The target was an N-acetyltransferase domain-containing protein from Actinocatenispora.

Target sequence: MISVRPVPPDDAALTTLGVADPPPWALCLLAERDGTAVGCCVLTGAPPGPPGVVELVRIDTLVVLPGVAGAERALLTAAERFAARLGASAVLLAEYRPGIEVAGYRPTDDGYRKPLPQR

Starting nanobody, numbered sequentially along the chain: QVQLVESGGGLVQAGGSLRLSCAASGFTDPPLREGWYRQAPGKEREFVAAIWTEGGSTYYADSVKGRFTISRDNAKNTVYLQMNSLKPEDTAVYYCAVIGVDDDDEPDIDFYWGQGTQVTVSS

Modelled complex:
Amino acid sequence: MISVRPVPPDDAALTTLGVADPPPWALCLLAERDGTAVGCCVLTGAPPGPPGVVELVRIDTLVVLPGVAGAERALLTAAERFAARLGASAVLLAEYRPGIEVAGYRPTDDGYRKPLPQR
Amino acid sequence: QVQLVESGGGLVQAGGSLRLSCAASGFTDPPLREGWYRQAPGKEREFVAAIWTEGGSTYYADSVKGRFTISRDNAKNTVYLQMNSLKPEDTAVYYCAVIGVDDDDEPDIDFYWGQGTQVTVSS
């Protein structure tokens, strides 16, 4: 099964997946199948500080190894949950990925956005 | 009931040093990442430094590399920011921030921050 966990920006698995030099403040998520890295994503956005709410969490990078079913969805789900926890109103995916509309992302001027439920 | 309390801010002359502290309480498990952000009047909040609990890796904004050092005292559950060679551009409110993972049946990544401590660097 696919599991997702945060990792430091210099984690060796990120380099192996081809992610170079994520920003030091970014949250990097690693997808694993049976302990093997199969994908990752890099999340950016200013963390909330008083006063304020993070309006948007941006996925700058999303990498999934070919043929690994469910890895992309697991990464998107984890990113969307994190963004909701921060109080963000949406997740922005910078680049098109086939089928992303089924996951609830709609085109905008700056990429593809999925609105999040507000609490 | 997580609480983060910053201290150590104040007024200092350019070229001087300050040491900020962030005492954390209310966490059941160790935080994943602890860090410092700052916000000057009229500017966006910016990242300063972070330390990852596992492995102890540290990360810095380019503007503070070589001048600031982040460290952690596990026994006191306290994170420090040693700020040397201070410049007027370092004047800001400094916020301690923590990324943690909720320890329930469905772990979620959460972000916590403190009230801030003012640092003022005079020329």

All structures were modelled, so every effect on binding is a prediction rather than a measurement.

The first variant changed isoleucine 109 to leucine and phenylalanine 111 to tyrosine, both in CDR3. Predicted affinity was essentially unchanged. Leu109 kept contact with target Pro6 but lost Phe82, while Tyr111 picked up Phe82, retained Pro48 and Leu86, and gave up Pro47. These conservative edits appeared to redistribute nonpolar contact without adding to it. The starting design remained the incumbent.

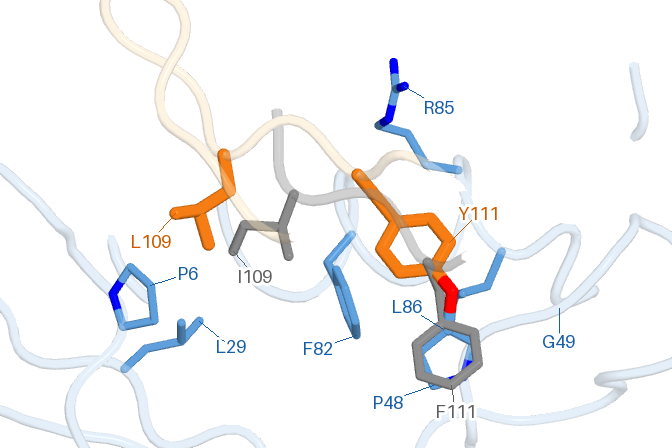
Isoleucine 109 to leucine and phenylalanine 111 to tyrosine near target Pro6, Pro48, Phe82 and Leu86, with old side chains gray, new ones orange and target residues blue. In every panel, a dashed line is a polar contact in that particular model; a bond that most other predictions lack is treated as absent in the text.

Changing aspartate 108 to tryptophan and phenylalanine 111 to aspartate, in CDR3, decreased predicted affinity. Trp108 lay against target Arg81 and Arg85 but could not replace the aspartate's salt bridge to Arg85. Asp111 only grazed target Pro48 and Leu86, a nonpolar surface that offers little to a carboxylate. Either loss could have contributed, and neither edit was kept.

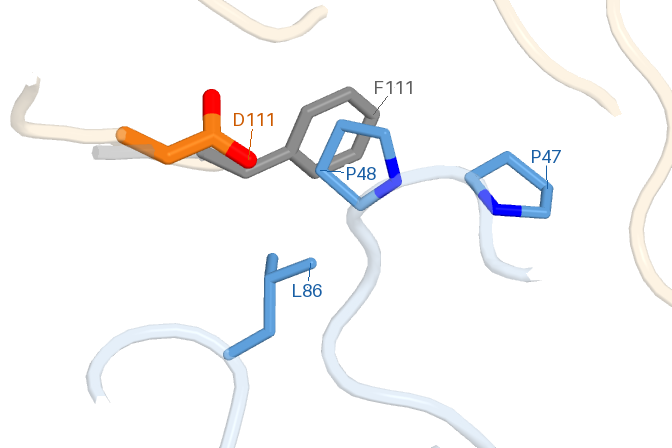
Phenylalanine 111 to aspartate beside target Pro47, Pro48 and Leu86.

With leucine 32 to isoleucine in CDR1 and tyrosine 59 to leucine in CDR2, predicted affinity fell. The variant could not be placed reliably on the target. In the incumbent, Leu32 touched target Pro6, while Tyr59 lay against Pro9, Asp10 and Pro24 and hydrogen-bonded to Asp10. Leucine has neither the ring nor the hydroxyl for that role, a plausible reason for the decline.

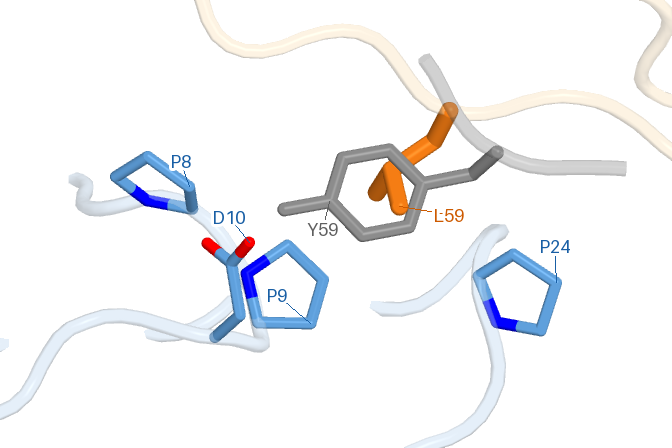
Tyrosine 59 to leucine near target Pro9, Asp10 and Pro24.

The next variant combined arginine 33 to aspartate, in CDR1, with aspartate 108 to phenylalanine. Predicted affinity fell sharply, and the binding pose was uncertain. Arg33 had hydrogen-bonded to the backbone of target Trp25, and Asp108 had paired with target Arg85. A short carboxylate is a poor substitute for arginine's long hydrogen-bond donor, and phenylalanine cannot form a salt bridge.

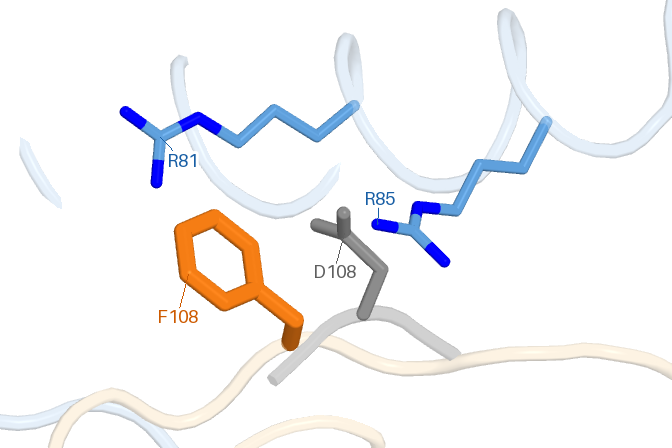
Aspartate 108 to phenylalanine beside target Arg81 and Arg85.

Tryptophan 52 to valine, in CDR2, together with isoleucine 109 to aspartate produced a large decrease in predicted affinity. No dependable model of the complex emerged. Trp52 had covered target Val7, Pro8 and Pro9, a stretch probably too broad for valine. The other edit put a charge where Ile109 had met the nonpolar target residues Pro6 and Phe82.

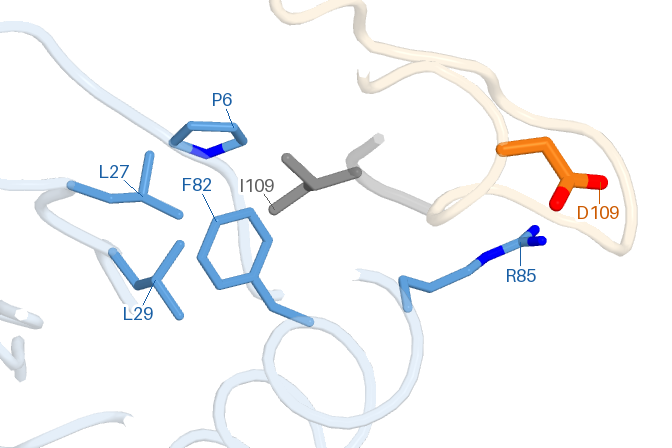
Isoleucine 109 to aspartate, superposed on the incumbent's pose, near target Pro6, Leu27, Leu29 and Phe82.

When tyrosine 59 to arginine was paired with aspartate 108 to glycine, predicted affinity decreased. Arg59 still reached target Pro9, Asp10 and Pro24, but the hydrogen bond to Asp10 vanished and no salt bridge replaced it, despite the complementary charges. Gly108 had no lasting contact with the target, forfeiting the ion pair with Arg85. A new backbone hydrogen bond between binder Glu106 and target Arg85 apparently did not compensate.

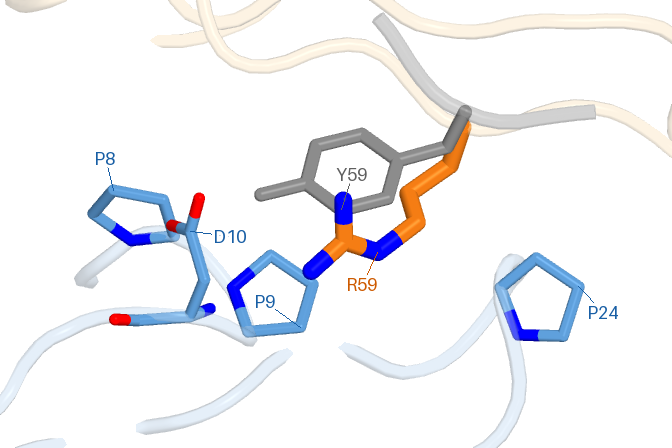
Tyrosine 59 to arginine near target Pro9, Asp10 and Pro24.

A variant carrying tryptophan 52 to isoleucine and aspartate 108 to leucine showed a steep fall in predicted affinity. Its position on the target was unresolved. Isoleucine preserved hydrophobicity but lacked the flat indole face that suits target Pro8 and Pro9. Leucine roughly matched aspartate in size but had no charge to offer target Arg85.

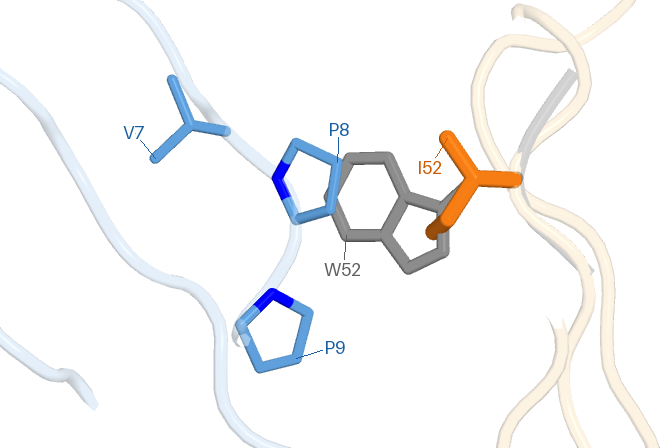
Tryptophan 52 to isoleucine, superposed on the incumbent's pose, beside target Val7, Pro8 and Pro9.

Serine 57 to tyrosine in CDR2 and aspartate 102 to arginine in CDR3 greatly decreased predicted affinity. The model gave no trustworthy pose. Asp102 had formed a salt bridge with target Arg85, so the charge reversal may have turned attraction into repulsion. Ser57 had only brushed target Asp10, and the effect of enlarging it could not be separated.

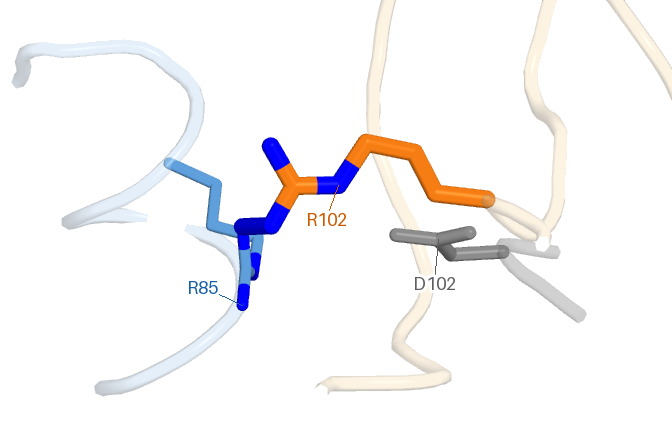
Aspartate 102 to arginine beside target Arg85.

Tyrosine 59 to leucine was then combined with isoleucine 109 to leucine, and predicted affinity fell markedly. Again the binder could not be positioned with confidence. Leu109 had been tolerated alongside Tyr111, whereas both variants containing Leu59 fared poorly. This cast suspicion on the loss of Tyr59's contacts around target Asp10, although Leu109 may have been more costly without Tyr111.

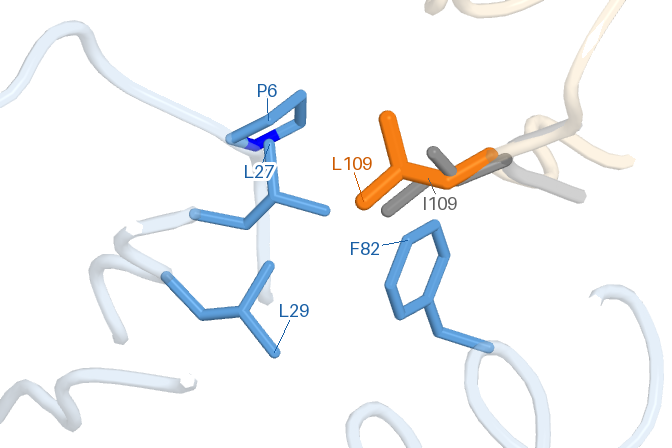
Isoleucine 109 to leucine near target Pro6, Leu27, Leu29 and Phe82.

With tyrosine 59 to valine and phenylalanine 111 to leucine, predicted affinity decreased substantially. The arrangement of the complex was uncertain. Valine could not hydrogen-bond to target Asp10 through its side chain and was probably too short to span Pro9 and Pro24. Leucine offered less surface than Phe111 had presented to target Pro47, Pro48 and Leu86. The starting design was still the incumbent.

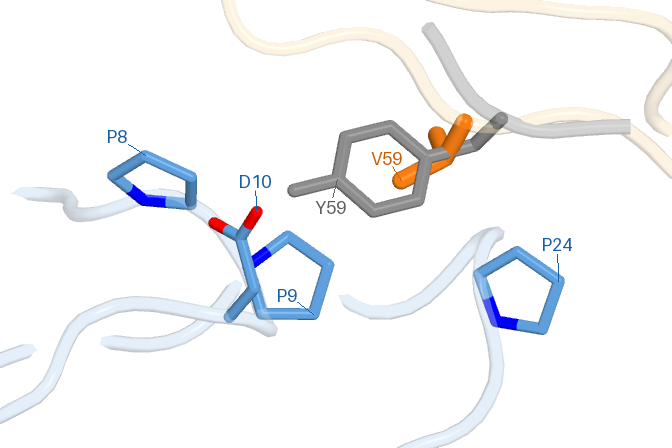
Tyrosine 59 to valine near target Pro9, Asp10 and Pro24.

Glycine 100 to alanine and proline 107 to alanine, both in CDR3, increased predicted affinity. Neither original residue had held a steady target contact, nor did Ala100. Ala107, however, settled against Val4 in a target strand and formed a backbone-to-backbone hydrogen bond with it. Removing proline frees an amide NH and relaxes the backbone, which may have allowed this pairing, though Ala100 could also have shaped the loop. Binder Val101 gained contact with target Pro6, and a backbone hydrogen bond linked binder Ile109 with target Arg85. Binder Glu106 traded its salt bridge to target Arg81 for contact with Arg5. This variant became the incumbent.

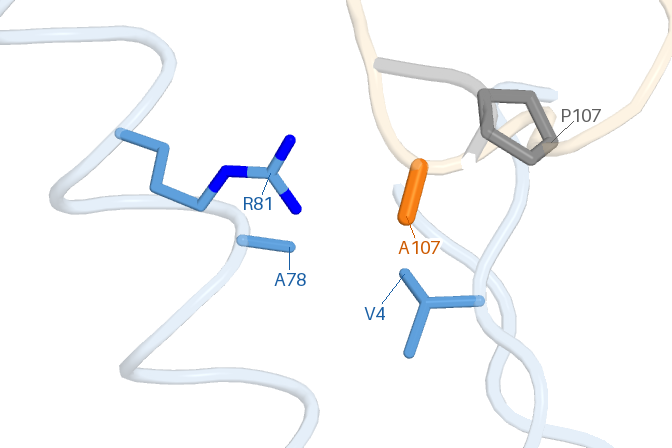
Proline 107 to alanine near target Val4, Ala78 and Arg81, with the earlier binder superposed on the variant's pose.

On this background, tryptophan 52 to glutamate and phenylalanine 111 to isoleucine caused a large fall in predicted affinity. No reliable pose was obtained. Glutamate brought a charge to the nonpolar target stretch from Val7 to Pro9. Isoleucine, branched close to the backbone, may have fitted poorly where Phe111 had reached target Pro48 and Leu86.

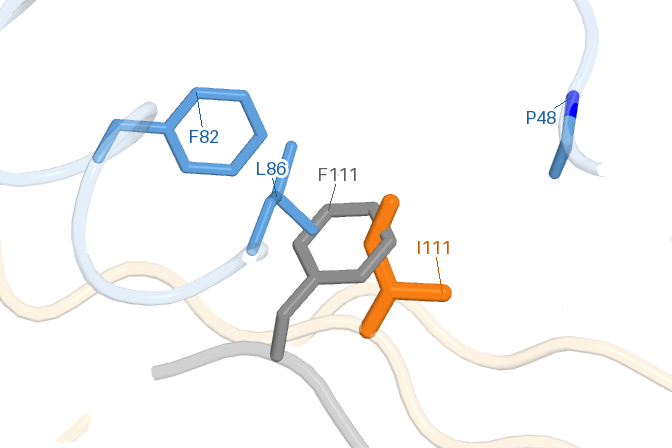
Phenylalanine 111 to isoleucine near target Pro48, Phe82 and Leu86.

After arginine 33 to asparagine and, in CDR3, aspartate 105 to glutamate, predicted affinity fell steeply. Asn33 lost the hydrogen bond to the backbone of target Trp25, probably for lack of reach, and Glu105 lost the aspartate's marginal contact with target Arg81. The backbone hydrogen bonds from binder Ala107 to target Val4 and from binder Ile109 to target Arg85 also disappeared, suggesting a wider shift of CDR3.

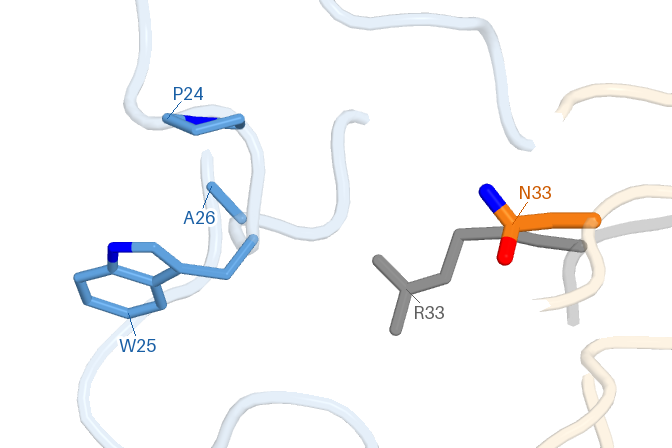
Arginine 33 to asparagine beside target Pro24, Trp25 and Ala26.

The pairing of tyrosine 59 to asparagine with aspartate 108 to glycine decreased predicted affinity. Asn59 touched target Pro9 and Pro24 but no longer engaged Asp10, so polarity alone did not appear to replace tyrosine. Gly108 gave up the salt bridges that Asp108 made in the incumbent with target Arg81 and Arg85. Binder Asp102 regained a salt bridge to target Arg85, but Ala107 lost its hydrogen bond to target Val4.

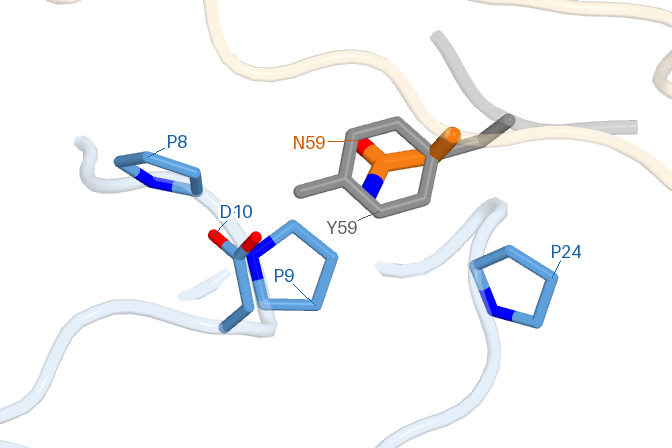
Tyrosine 59 to asparagine near target Pro9, Asp10 and Pro24.

Isoleucine 99 to leucine and aspartate 110 to tyrosine were introduced together in CDR3, and predicted affinity rose. Leu99 made firm contact with target Leu27, which isoleucine had only skimmed, and binder Ile109 now reached target Leu27 and Leu29. Tyr110 exchanged a salt bridge with target Arg85 for close contact with it, an arrangement suited to an aromatic ring beside a cation. Fuller nonpolar packing may have outweighed the lost ion pair. Both edits were carried into the new incumbent.

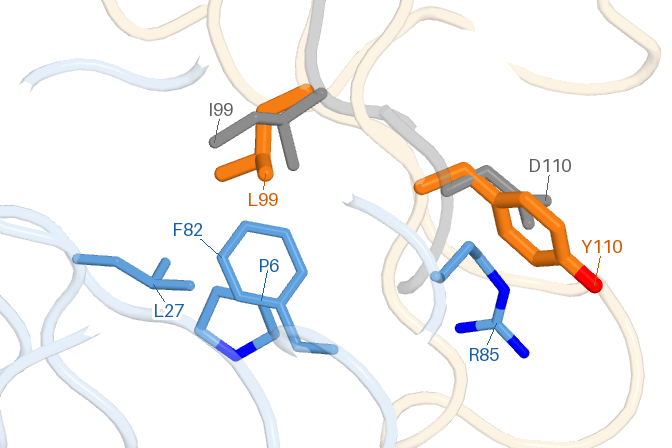
Isoleucine 99 to leucine and aspartate 110 to tyrosine near target Leu27, Phe82 and Arg85.

With proline 30 to threonine in CDR1 and phenylalanine 111 to methionine, predicted affinity increased. Position 30 had no persistent target contact before or after. Met111 rested against target Leu86, whereas the incumbent's phenylalanine had touched Pro48 and Phe82. Binder Leu99 now reached target Phe82, and framework Arg45 hydrogen-bonded to the backbone of target Gly49, although binder Asp105 lost a salt bridge to target Arg81. The flexible methionine may have let its neighbours settle, but an indirect effect of Thr30 was also possible. The variant replaced the incumbent.

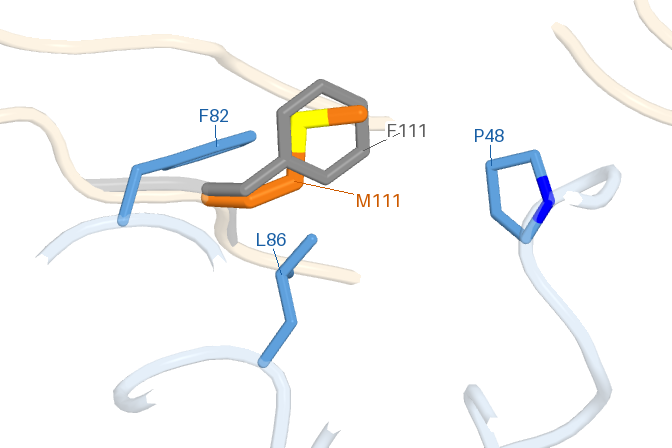
Phenylalanine 111 to methionine near target Pro48, Phe82 and Leu86.

Glutamate 106 to aspartate and aspartate 108 to proline, both in CDR3, led to a large decrease in predicted affinity. Asp106 gained a salt bridge with target Arg81 in place of the contact with Arg5. Pro108 touched target Arg85 but could not keep the salt bridges to Arg81 and Arg85. Binder Ala107 detached from target Val4 and binder Val101 from target Pro6, consistent with a distorted loop. Neither edit was retained.

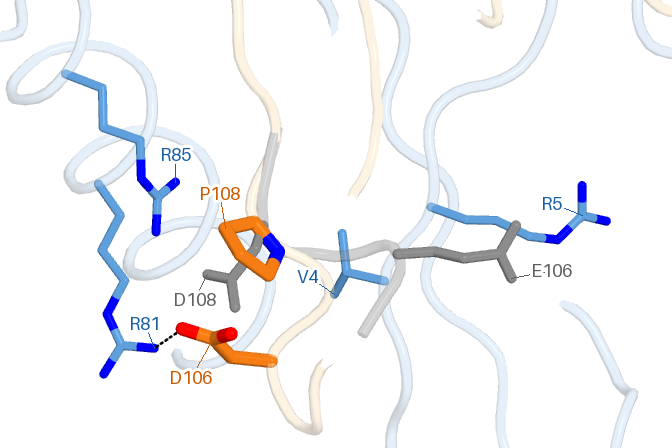
Glutamate 106 to aspartate and aspartate 108 to proline near target Val4, Arg5, Arg81 and Arg85.

The best design therefore carried Thr30, Leu99, Ala100, Ala107, Tyr110 and Met111. Its predicted affinity was far higher than that of the start, and its interface was modelled with confidence.

Final sequence: QVQLVESGGGLVQAGGSLRLSCAASGFTDTPLREGWYRQAPGKEREFVAAIWTEGGSTYYADSVKGRFTISRDNAKNTVYLQMNSLKPEDTAVYYCAVLAVDDDDEADIYMYWGQGTQVTVSS

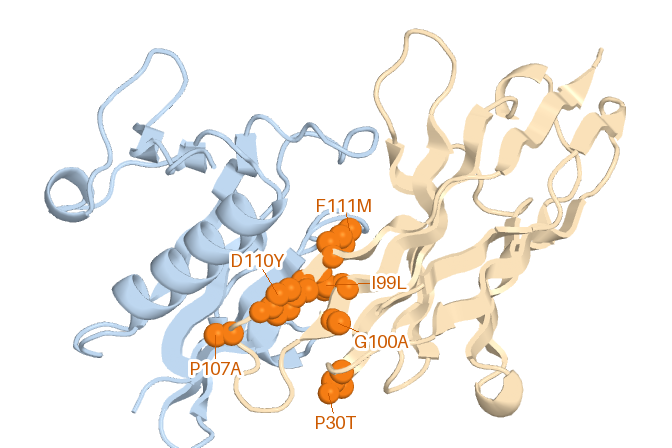
The final complex, with the target pale blue, the binder pale orange and side chains that differ from the start as orange spheres.

Because edits always came in pairs, individual preferences remained inferences. Against the target's proline-rich loops, the predictions favored broad aromatic side chains: Trp52 over target Pro6 to Pro9, and Tyr59 over Pro9 and Pro24 with a hydrogen bond to Asp10. They also favored the long donor Arg33 at the backbone of target Trp25. Framework Tyr37, Arg45, Phe47 and Trp113 supported the interface around target Pro24 and Pro48.

In CDR3, the predictions favored nonpolar Leu99 and Ile109 against target Leu27 and Phe82, methionine at 111 against target Leu86, and alanine at 107 for backbone pairing with target Val4. The target's basic helix was best served by an acid at 108, bridging Arg81 and Arg85, while position 110 accepted tyrosine. The predictions argued against losing the rings at 52 and 59, shortening Arg33, removing the charge of Asp108, reversing that of Asp102, or placing carboxylates against nonpolar patches at 52, 109 and 111.